# Variants of a minibinder against cyanobacterial SepF

A glutamate, the charged head of an otherwise hydrophobic strand, marked the site studied on the cell division protein SepF from Cyanobacteriota. An 81-residue minibinder was modelled against this site. All structures, and all judgments of whether a mutation helped, hurt or preserved binding, were computed rather than measured.

Target sequence: MDSVPPDLIPDRQRWGAEVVVLQPTRFEALQEAVLALRDHATVLLNLSALPPDQKQRAADFMAGGAFALDGQQERLGEQVFLFAPHFVQLHHD

Starting binder sequence: PRKLRIVTPDADGREVILEFSAEDGKFRLVLYFDGERAELVVPAEEDEEDNLFAPFAFLKKPVRLSFEEAFRAIVEQARQQ

Modelled complex:
């Protein structure tokens, strides 16, 4: 019985199993949030530590990254966002 | 009031439910893991949103956590309230 190399089969048991919590102090750190979402982690992002003049750009950057990755975005507060891979079940009541 | 609910298996296939809601001037974060429940409630004022991140305040860098680790952090923070 032949096996497929591990790097060619996604490990579905690990998809959505991790949370990345980010409160960036610099705009450049947002790349880590996008990479985490690409890696199938759920991201909880707090923009409160960014300079005020960068917060809208940060939100726009994350929206673009999530869209490109077919990810889901939810705004939880004025400065707090949640991003999830497309396969994570999101429910709004 | 809006309630966001996220359902996903953890690395061991156990169901994890993360709930976020904003109601009555408070944000509520609830995590259900392996039949257990942890809850963090914080004021919903603009400058109080950082309190949702209080369980992770000792982590000065981006941190990747399992949902079990996130559950433990929330439980510990709730004991301090």
């Amino acid at each position: 019985m032949d096996s497929v190399p591990p790097d060619l089969i996604p490990d579905r048991q690990r998809w959505g199993a991790e949370v990345v919590v980010l409160q960036p102090t610099r705009f450049e750190a947002l790349q880590e949030a996008v990479l985490a979402l690409r890696d199938h982690a759920t991201v909880l992002l707090n923009l409160s530590a960014l300079p005020p003049d960068q917060k809208q750009r940060a939100a726009d950057f994350m929206a673009g990254g999530a869209f490109a990755l077919d990810g889901q975005q939810e705004r939880l507060g004025e400065q707090v966002f949640l991003f999830a891979p497309h396969f994570v079940q999101l429910h709004h009541d | 009031p809006r309630k966001l609910r996220i359902v996903t298996p953890d690395a061991d296939g156990r169901e994890v439910i993360l709930e976020f809601s904003a109601e009555d001037g408070k944000f509520r974060l609830v995590l259900y893991f392996d039949g257990e429940r942890a809850e963090l409630v914080v004021p919903a004022e603009e400058d109080e949103e950082d309190n949702l991140f209080a369980p992770f305040a000792f982590l000065k860098k981006p941190v990747r956590l399992s949902f079990e680790e996130a559950f433990r952090a929330i439980v510990e923070q709730a004991r301090q309230q």

In the starting model, the binder's first strand paired with the target's C-terminal stretch, Gln89 to Asp93, and its fifth strand paired with target Val19 and Val21. A long binder loop lay against target Leu44, Asn46 and Val80. Each variant was made by mutating the running best, initially the starting binder, and was compared with it.

## The fifth strand and the long loop

Arg64→Glu came out behind in the prediction. On the binder's fifth strand, the arginine had rested against target Glu18 and Val20 and formed salt bridges with Glu18 and Asp39. The variant could not be placed reliably, perhaps because a carboxylate would repel those acidic partners.

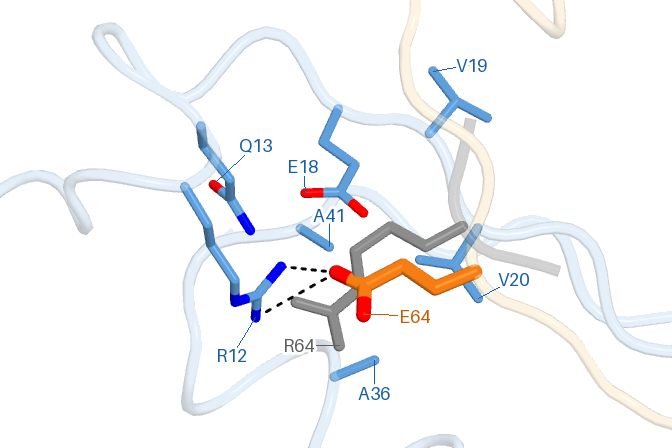
Binder Arg64→Glu, with the old side chain in gray, the new one in orange, and target residues including Glu18, Val19 and Val20 in blue. These views use one predicted model apiece and draw its polar contacts as dashes; the text counts only contacts that most of the models share.

Phe53→Ile reduced predicted binding. From the long loop, the ring had contacted target Val21, Leu44, Leu45, Asn46 and Val80. No dependable model of the new complex emerged, but a shorter, beta-branched side chain may have fitted this largely hydrophobic patch poorly.

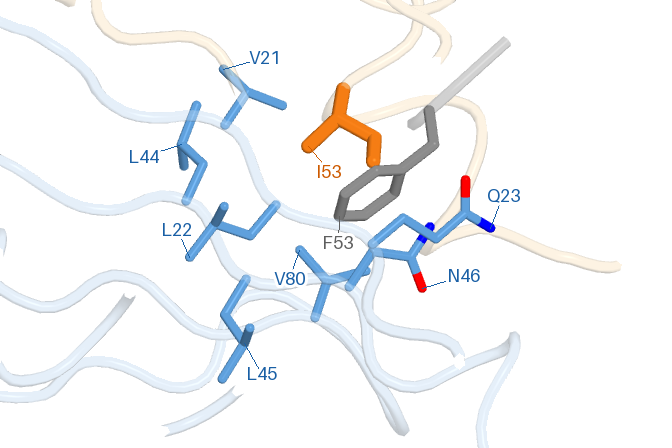
Binder Phe53→Ile, with target Val21, Leu44, Asn46 and Val80.

## Along the paired strands

With Arg5→Tyr, predicted binding was essentially unchanged, and arginine stayed. This first-strand position kept its backbone hydrogen bond to target His91. The tyrosine also packed against target His91 and Asp93 and hydrogen-bonded to the latter, without evident benefit.

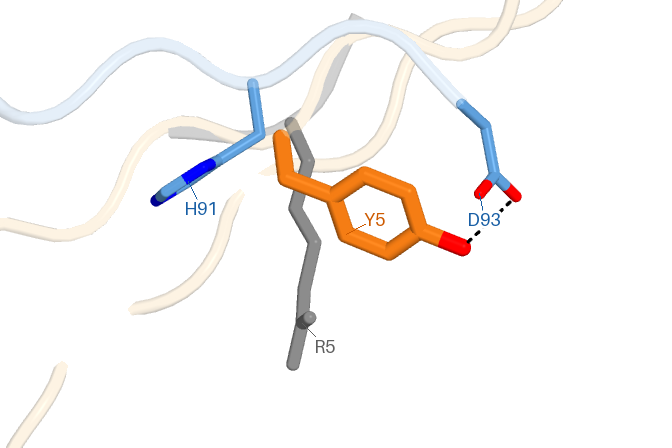
Binder Arg5→Tyr, with target His91 and Asp93.

Asp10→His was disfavored by the calculation. The first-strand aspartate had only grazed target Gln13 and Ala17, and the variant's placement was uncertain. Such slight contacts did not explain the loss.

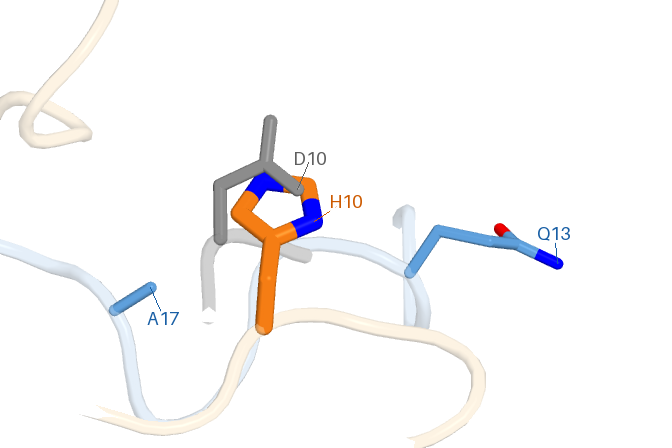
Binder Asp10→His, with target Gln13 and Ala17.

Lys3→Ala together with Arg64→Glu was inferior by the score and gave no trustworthy complex. Binder Lys3 had packed against target Asp93 and paired with its backbone, while Arg64 had supplied the salt bridges to target Glu18 and Asp39. Since the charge reversal had been unfavorable alone, the alanine's share remained unknown.

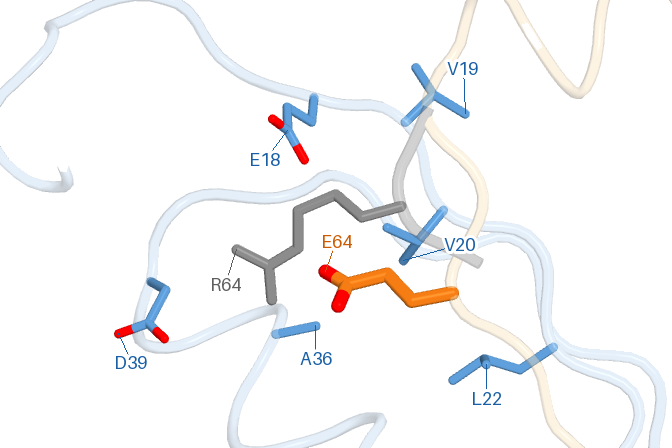
Binder Arg64→Glu in the double variant, with target Glu18, Val20 and Asp39.

The Arg5→Asn variant was expected to be a weaker binder. Arginine had bonded to target His91 through its backbone, and the new geometry was unresolved. Asparagine suits beta strands less well than arginine or tyrosine, so it may have loosened the pairing.

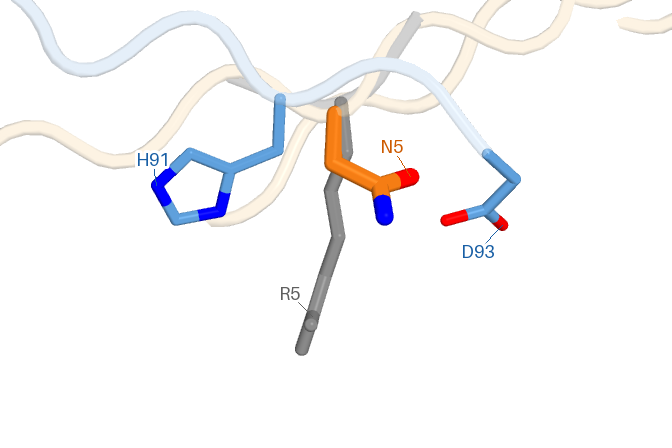
Binder Arg5→Asn, with target His91 and Asp93.

Val7→Met came out about level in the prediction and was not kept. The backbone hydrogen bond to target Gln89 gave way to a glancing contact, and binder Thr8 lost its bond to the backbone of target Gly16. This end of the pairing apparently tolerated some rearrangement.

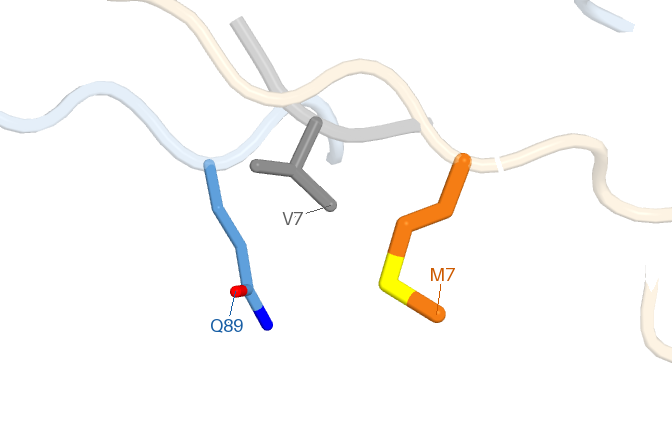
Binder Val7→Met beside target Gln89, with the old binder laid onto the new pose.

Leu65→Phe reduced predicted binding. The fifth-strand leucine had shared a backbone hydrogen bond with target Val19. The variant had no reliable docked arrangement, and the old contact offered no explanation.

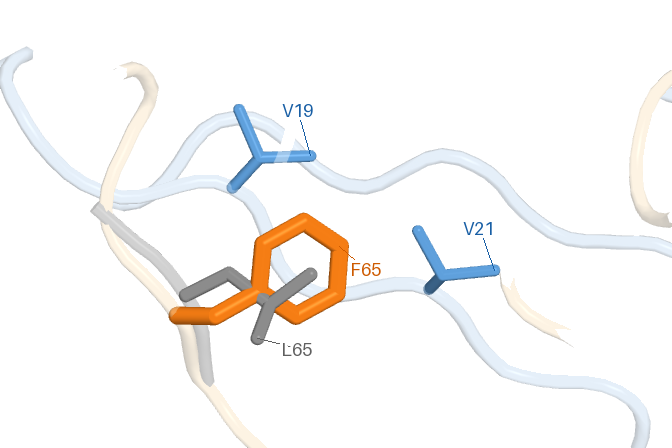
Binder Leu65→Phe, with target Val19 and Val21.

Leu65→Tyr was about equal by the score, with the backbone bond to target Val19 intact. Ring size alone therefore seemed unlikely to account for the phenylalanine result. The starting binder remained the running best.

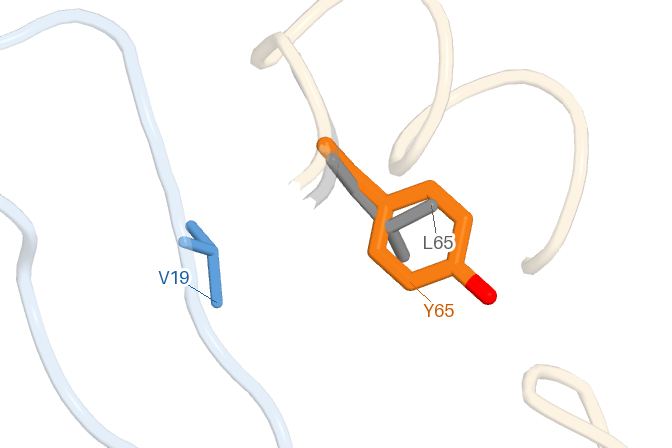
Binder Leu65→Tyr, with target Val19.

## Either side of the fifth strand

Asp50→Ser and Pro62→Phe together left predicted binding about unchanged, and neither was kept. Serine gave up the aspartate's hydrogen bonds to target Asn46 and Ser48. Phenylalanine retained the proline's contact with target Leu22 and also reached Ala29 and Glu32. The loop mutations may have offset each other, or each may have mattered little.

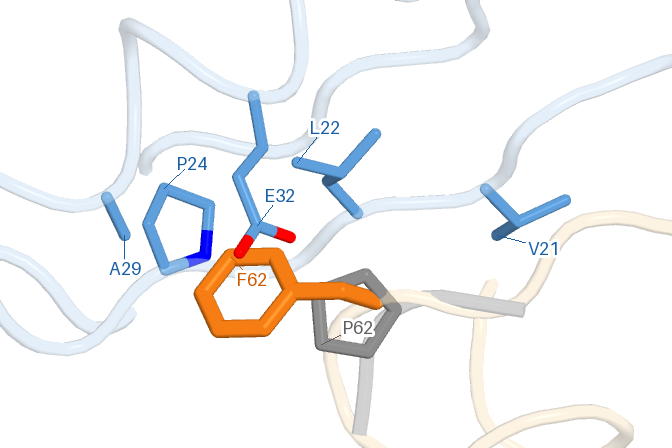
Binder Pro62→Phe, with target Leu22, Ala29 and Glu32.

Phe67→Trp came out far ahead in the prediction and became the running best. In the binder's helix, phenylalanine had packed against target Ala17, Glu18 and Val19. Tryptophan kept that packing and extended to target Thr42, although the backbone bond to Ala17 disappeared. The larger indole plausibly covered this surface more fully.

Elsewhere, binder Leu52 gained a backbone hydrogen bond with target Leu76, and binder Thr8 and Phe20 met target Val88 and Leu44, respectively. Binder Thr8 lost its bond to target Gly16, while binder Glu49 lost its contact with target Gly77 and its bond to Glu78. Some of the benefit may have come from this wider resettling.

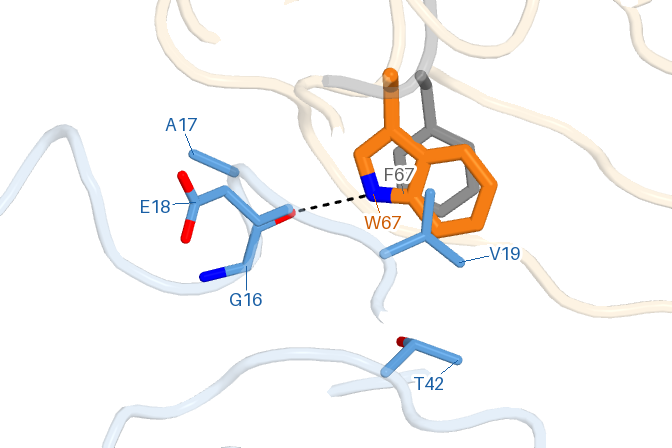
Binder Phe67→Trp, with target Ala17, Glu18, Val19 and Thr42.

Lys61→Pro improved predicted binding and was carried forward. Where lysine had only brushed target Val21, proline nestled against Val21, Leu22 and Gln23. Binder Arg5 also gained packing against target His91. The compact ring probably added nonpolar contact and may have stiffened the loop leading into the fifth strand.

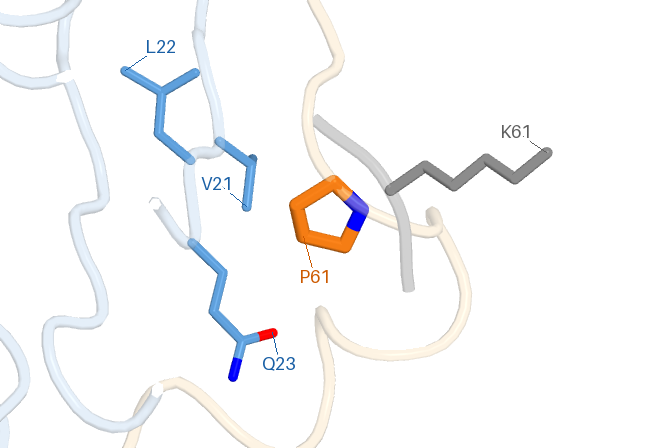
Binder Lys61→Pro, with target Val21, Leu22 and Gln23.

## The first strand and the adjoining sheet

Ile6→Leu was favored by the calculation and joined the running best. In the preceding model, isoleucine had touched target Leu82 and Leu90. Leucine reached target Val88 as well, while binder Arg2 lost contact with target Leu76. Moving the branch point farther from the backbone seemed to suit this hydrophobic cluster.

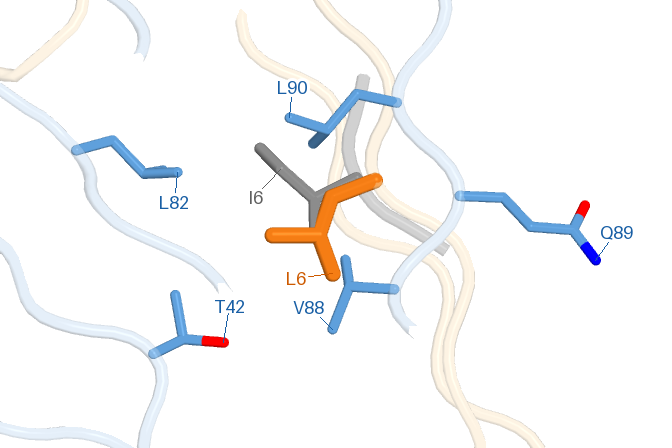
Binder Ile6→Leu, with target Leu82, Val88 and Leu90.

Phe27→His made no appreciable difference to predicted binding and was set aside. Neither side chain at this third-strand position made a persistent contact with the target, which was consistent with the outcome.

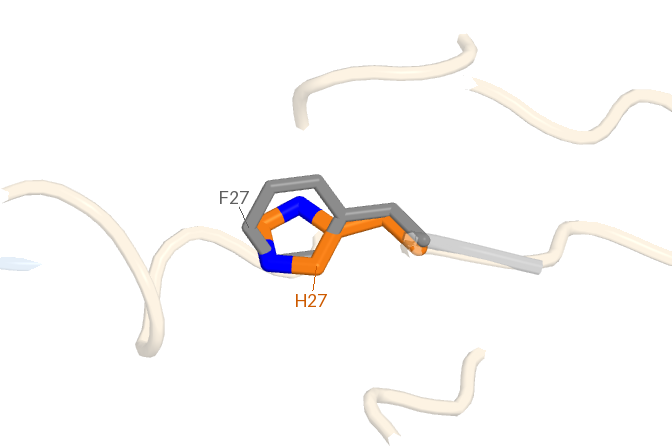
Binder Phe27→His, with no target residue close enough to be drawn.

Phe20→Leu was roughly tied with the running best by the score, so phenylalanine stayed. This second-strand position kept its contact with target Leu76 but no longer reached Leu82. Target Glu18 also changed partners, gaining packing and a salt bridge with binder Arg64 while losing hydrogen bonds to binder Ala11 and Leu65 and its proximity to the like-charged binder Asp10. These shifts may have balanced out.

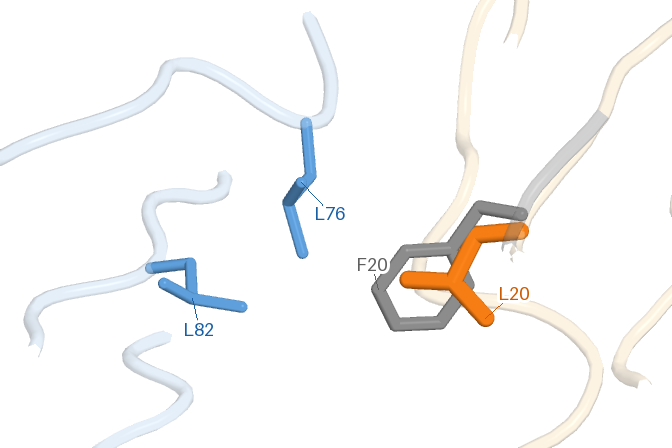
Binder Phe20→Leu, with target Leu76 and Leu82.

Arg5→Pro fell far behind in the prediction. Packing and a backbone bond with target His91 survived, but binder Lys3 lost both its pairing and its packing with target Asp93, and binder Arg2 lost a bond to the backbone of target Arg75. Proline restricts the backbone and lacks an amide hydrogen, so it probably frayed the start of the strand. New contacts from binder Phe53, Phe56 and Arg64 to target Asn46, Val21 and Glu18, respectively, did not compensate.

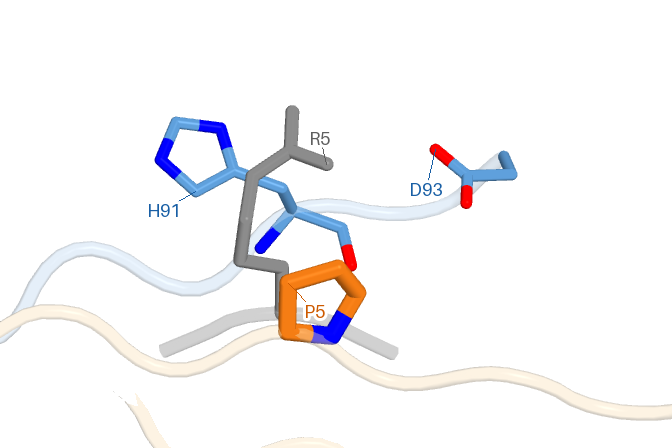
Binder Arg5→Pro, with target His91 and Asp93.

## The helix and the long loop

The reversion Trp67→Phe was inferior by the score, and tryptophan was retained. The smaller ring kept target Val19 and regained packing and a backbone bond with Ala17, but let go of Glu18 and Thr42. Binder Arg64 switched its salt bridge from target Glu32 to Glu18, which lost its contacts with binder Asp10 and Ala11. The result supported the inference that the indole's reach mattered.

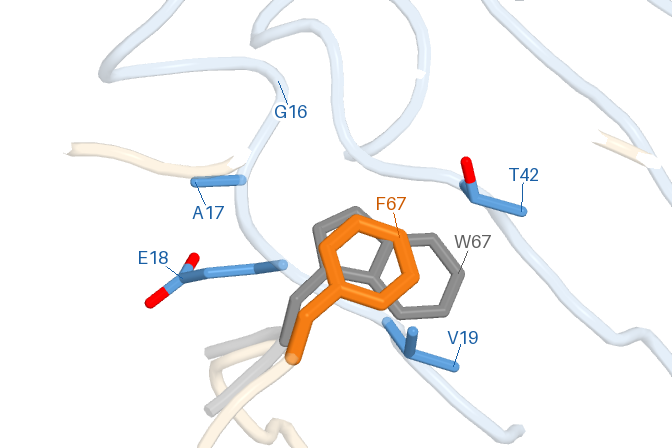
Binder Trp67→Phe, with target Ala17, Glu18, Val19 and Thr42.

The variant combining Phe53→Tyr and Ala70→Leu was expected to be a stronger binder and became the running best. Tyrosine kept the loop's contacts with target Val21, Leu76 and Val80, but not Leu44. In the helix, leucine packed against target Val19, which alanine had scarcely reached, and binder Arg64 gained contact with target Ala17. Fuller burial of Val19 was a plausible cause, but neither mutation was tested alone.

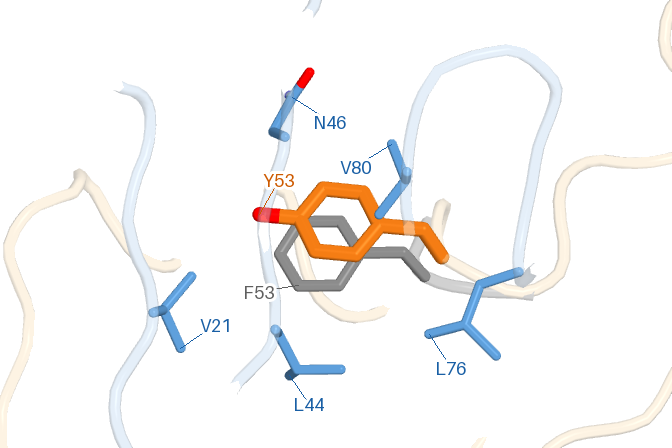
Binder Phe53→Tyr, with target Val21, Leu44, Leu76 and Val80.

After Tyr53→Met, predicted binding was about the same, and tyrosine stayed. Methionine kept target Val80 and exchanged Val21 and Leu76 for Leu44. In this background, a long, flexible hydrophobic side chain apparently could stand in for a ring.

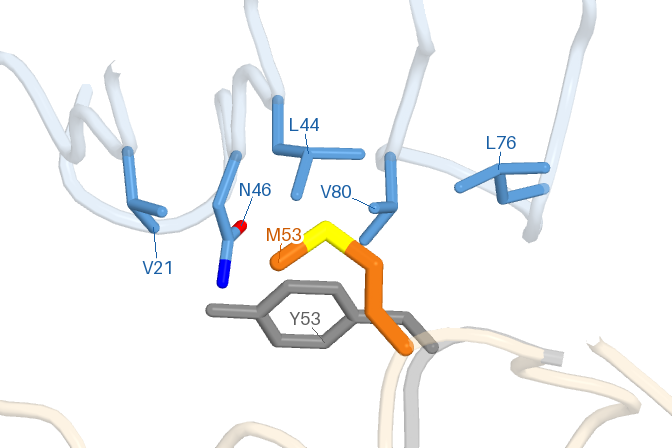
Binder Tyr53→Met, with target Val21, Leu44, Leu76 and Val80.

## The whole interface

The best design overall carried Ile6→Leu, Phe53→Tyr, Lys61→Pro, Phe67→Trp and Ala70→Leu. It came out far ahead of the start in the prediction, with a confidently modelled interface.

Final binder sequence: PRKLRLVTPDADGREVILEFSAEDGKFRLVLYFDGERAELVVPAEEDEEDNLYAPFAFLKPPVRLSWEELFRAIVEQARQQ

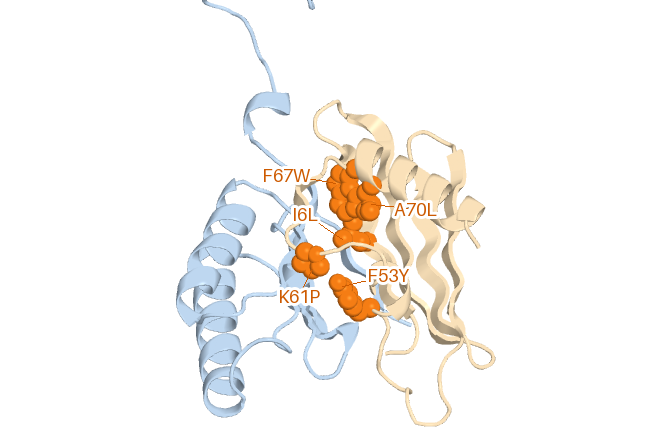
The final complex, with the target in pale blue, the binder in pale orange, and side chains that differ from the start as orange spheres.

The predictions favored a binder that paired backbones along both stretches of SepF: binder positions 3, 5 and 7 with target Asp93, His91 and Gln89, and binder positions 63 and 65 with target Val21, Val19 and Glu18. Around that frame they favored well-fitted hydrophobic side chains. The clearest preference was for tryptophan at binder position 67, over target Val19 and Thr42. Proline was preferred at 61, against target Val21 to Gln23, and leucine at 6, among target Leu82, Val88 and Leu90. Leucine at 70, over target Val19, was favored jointly with tyrosine at 53, where methionine also served beside target Val80.

Within the binder, the predictions argued against glutamate in place of Arg64 near the target's acidic residues, isoleucine at 53, and asparagine or especially proline at strand position 5. Histidine at 10 and phenylalanine at 65 were also disfavored, for reasons the contacts did not reveal.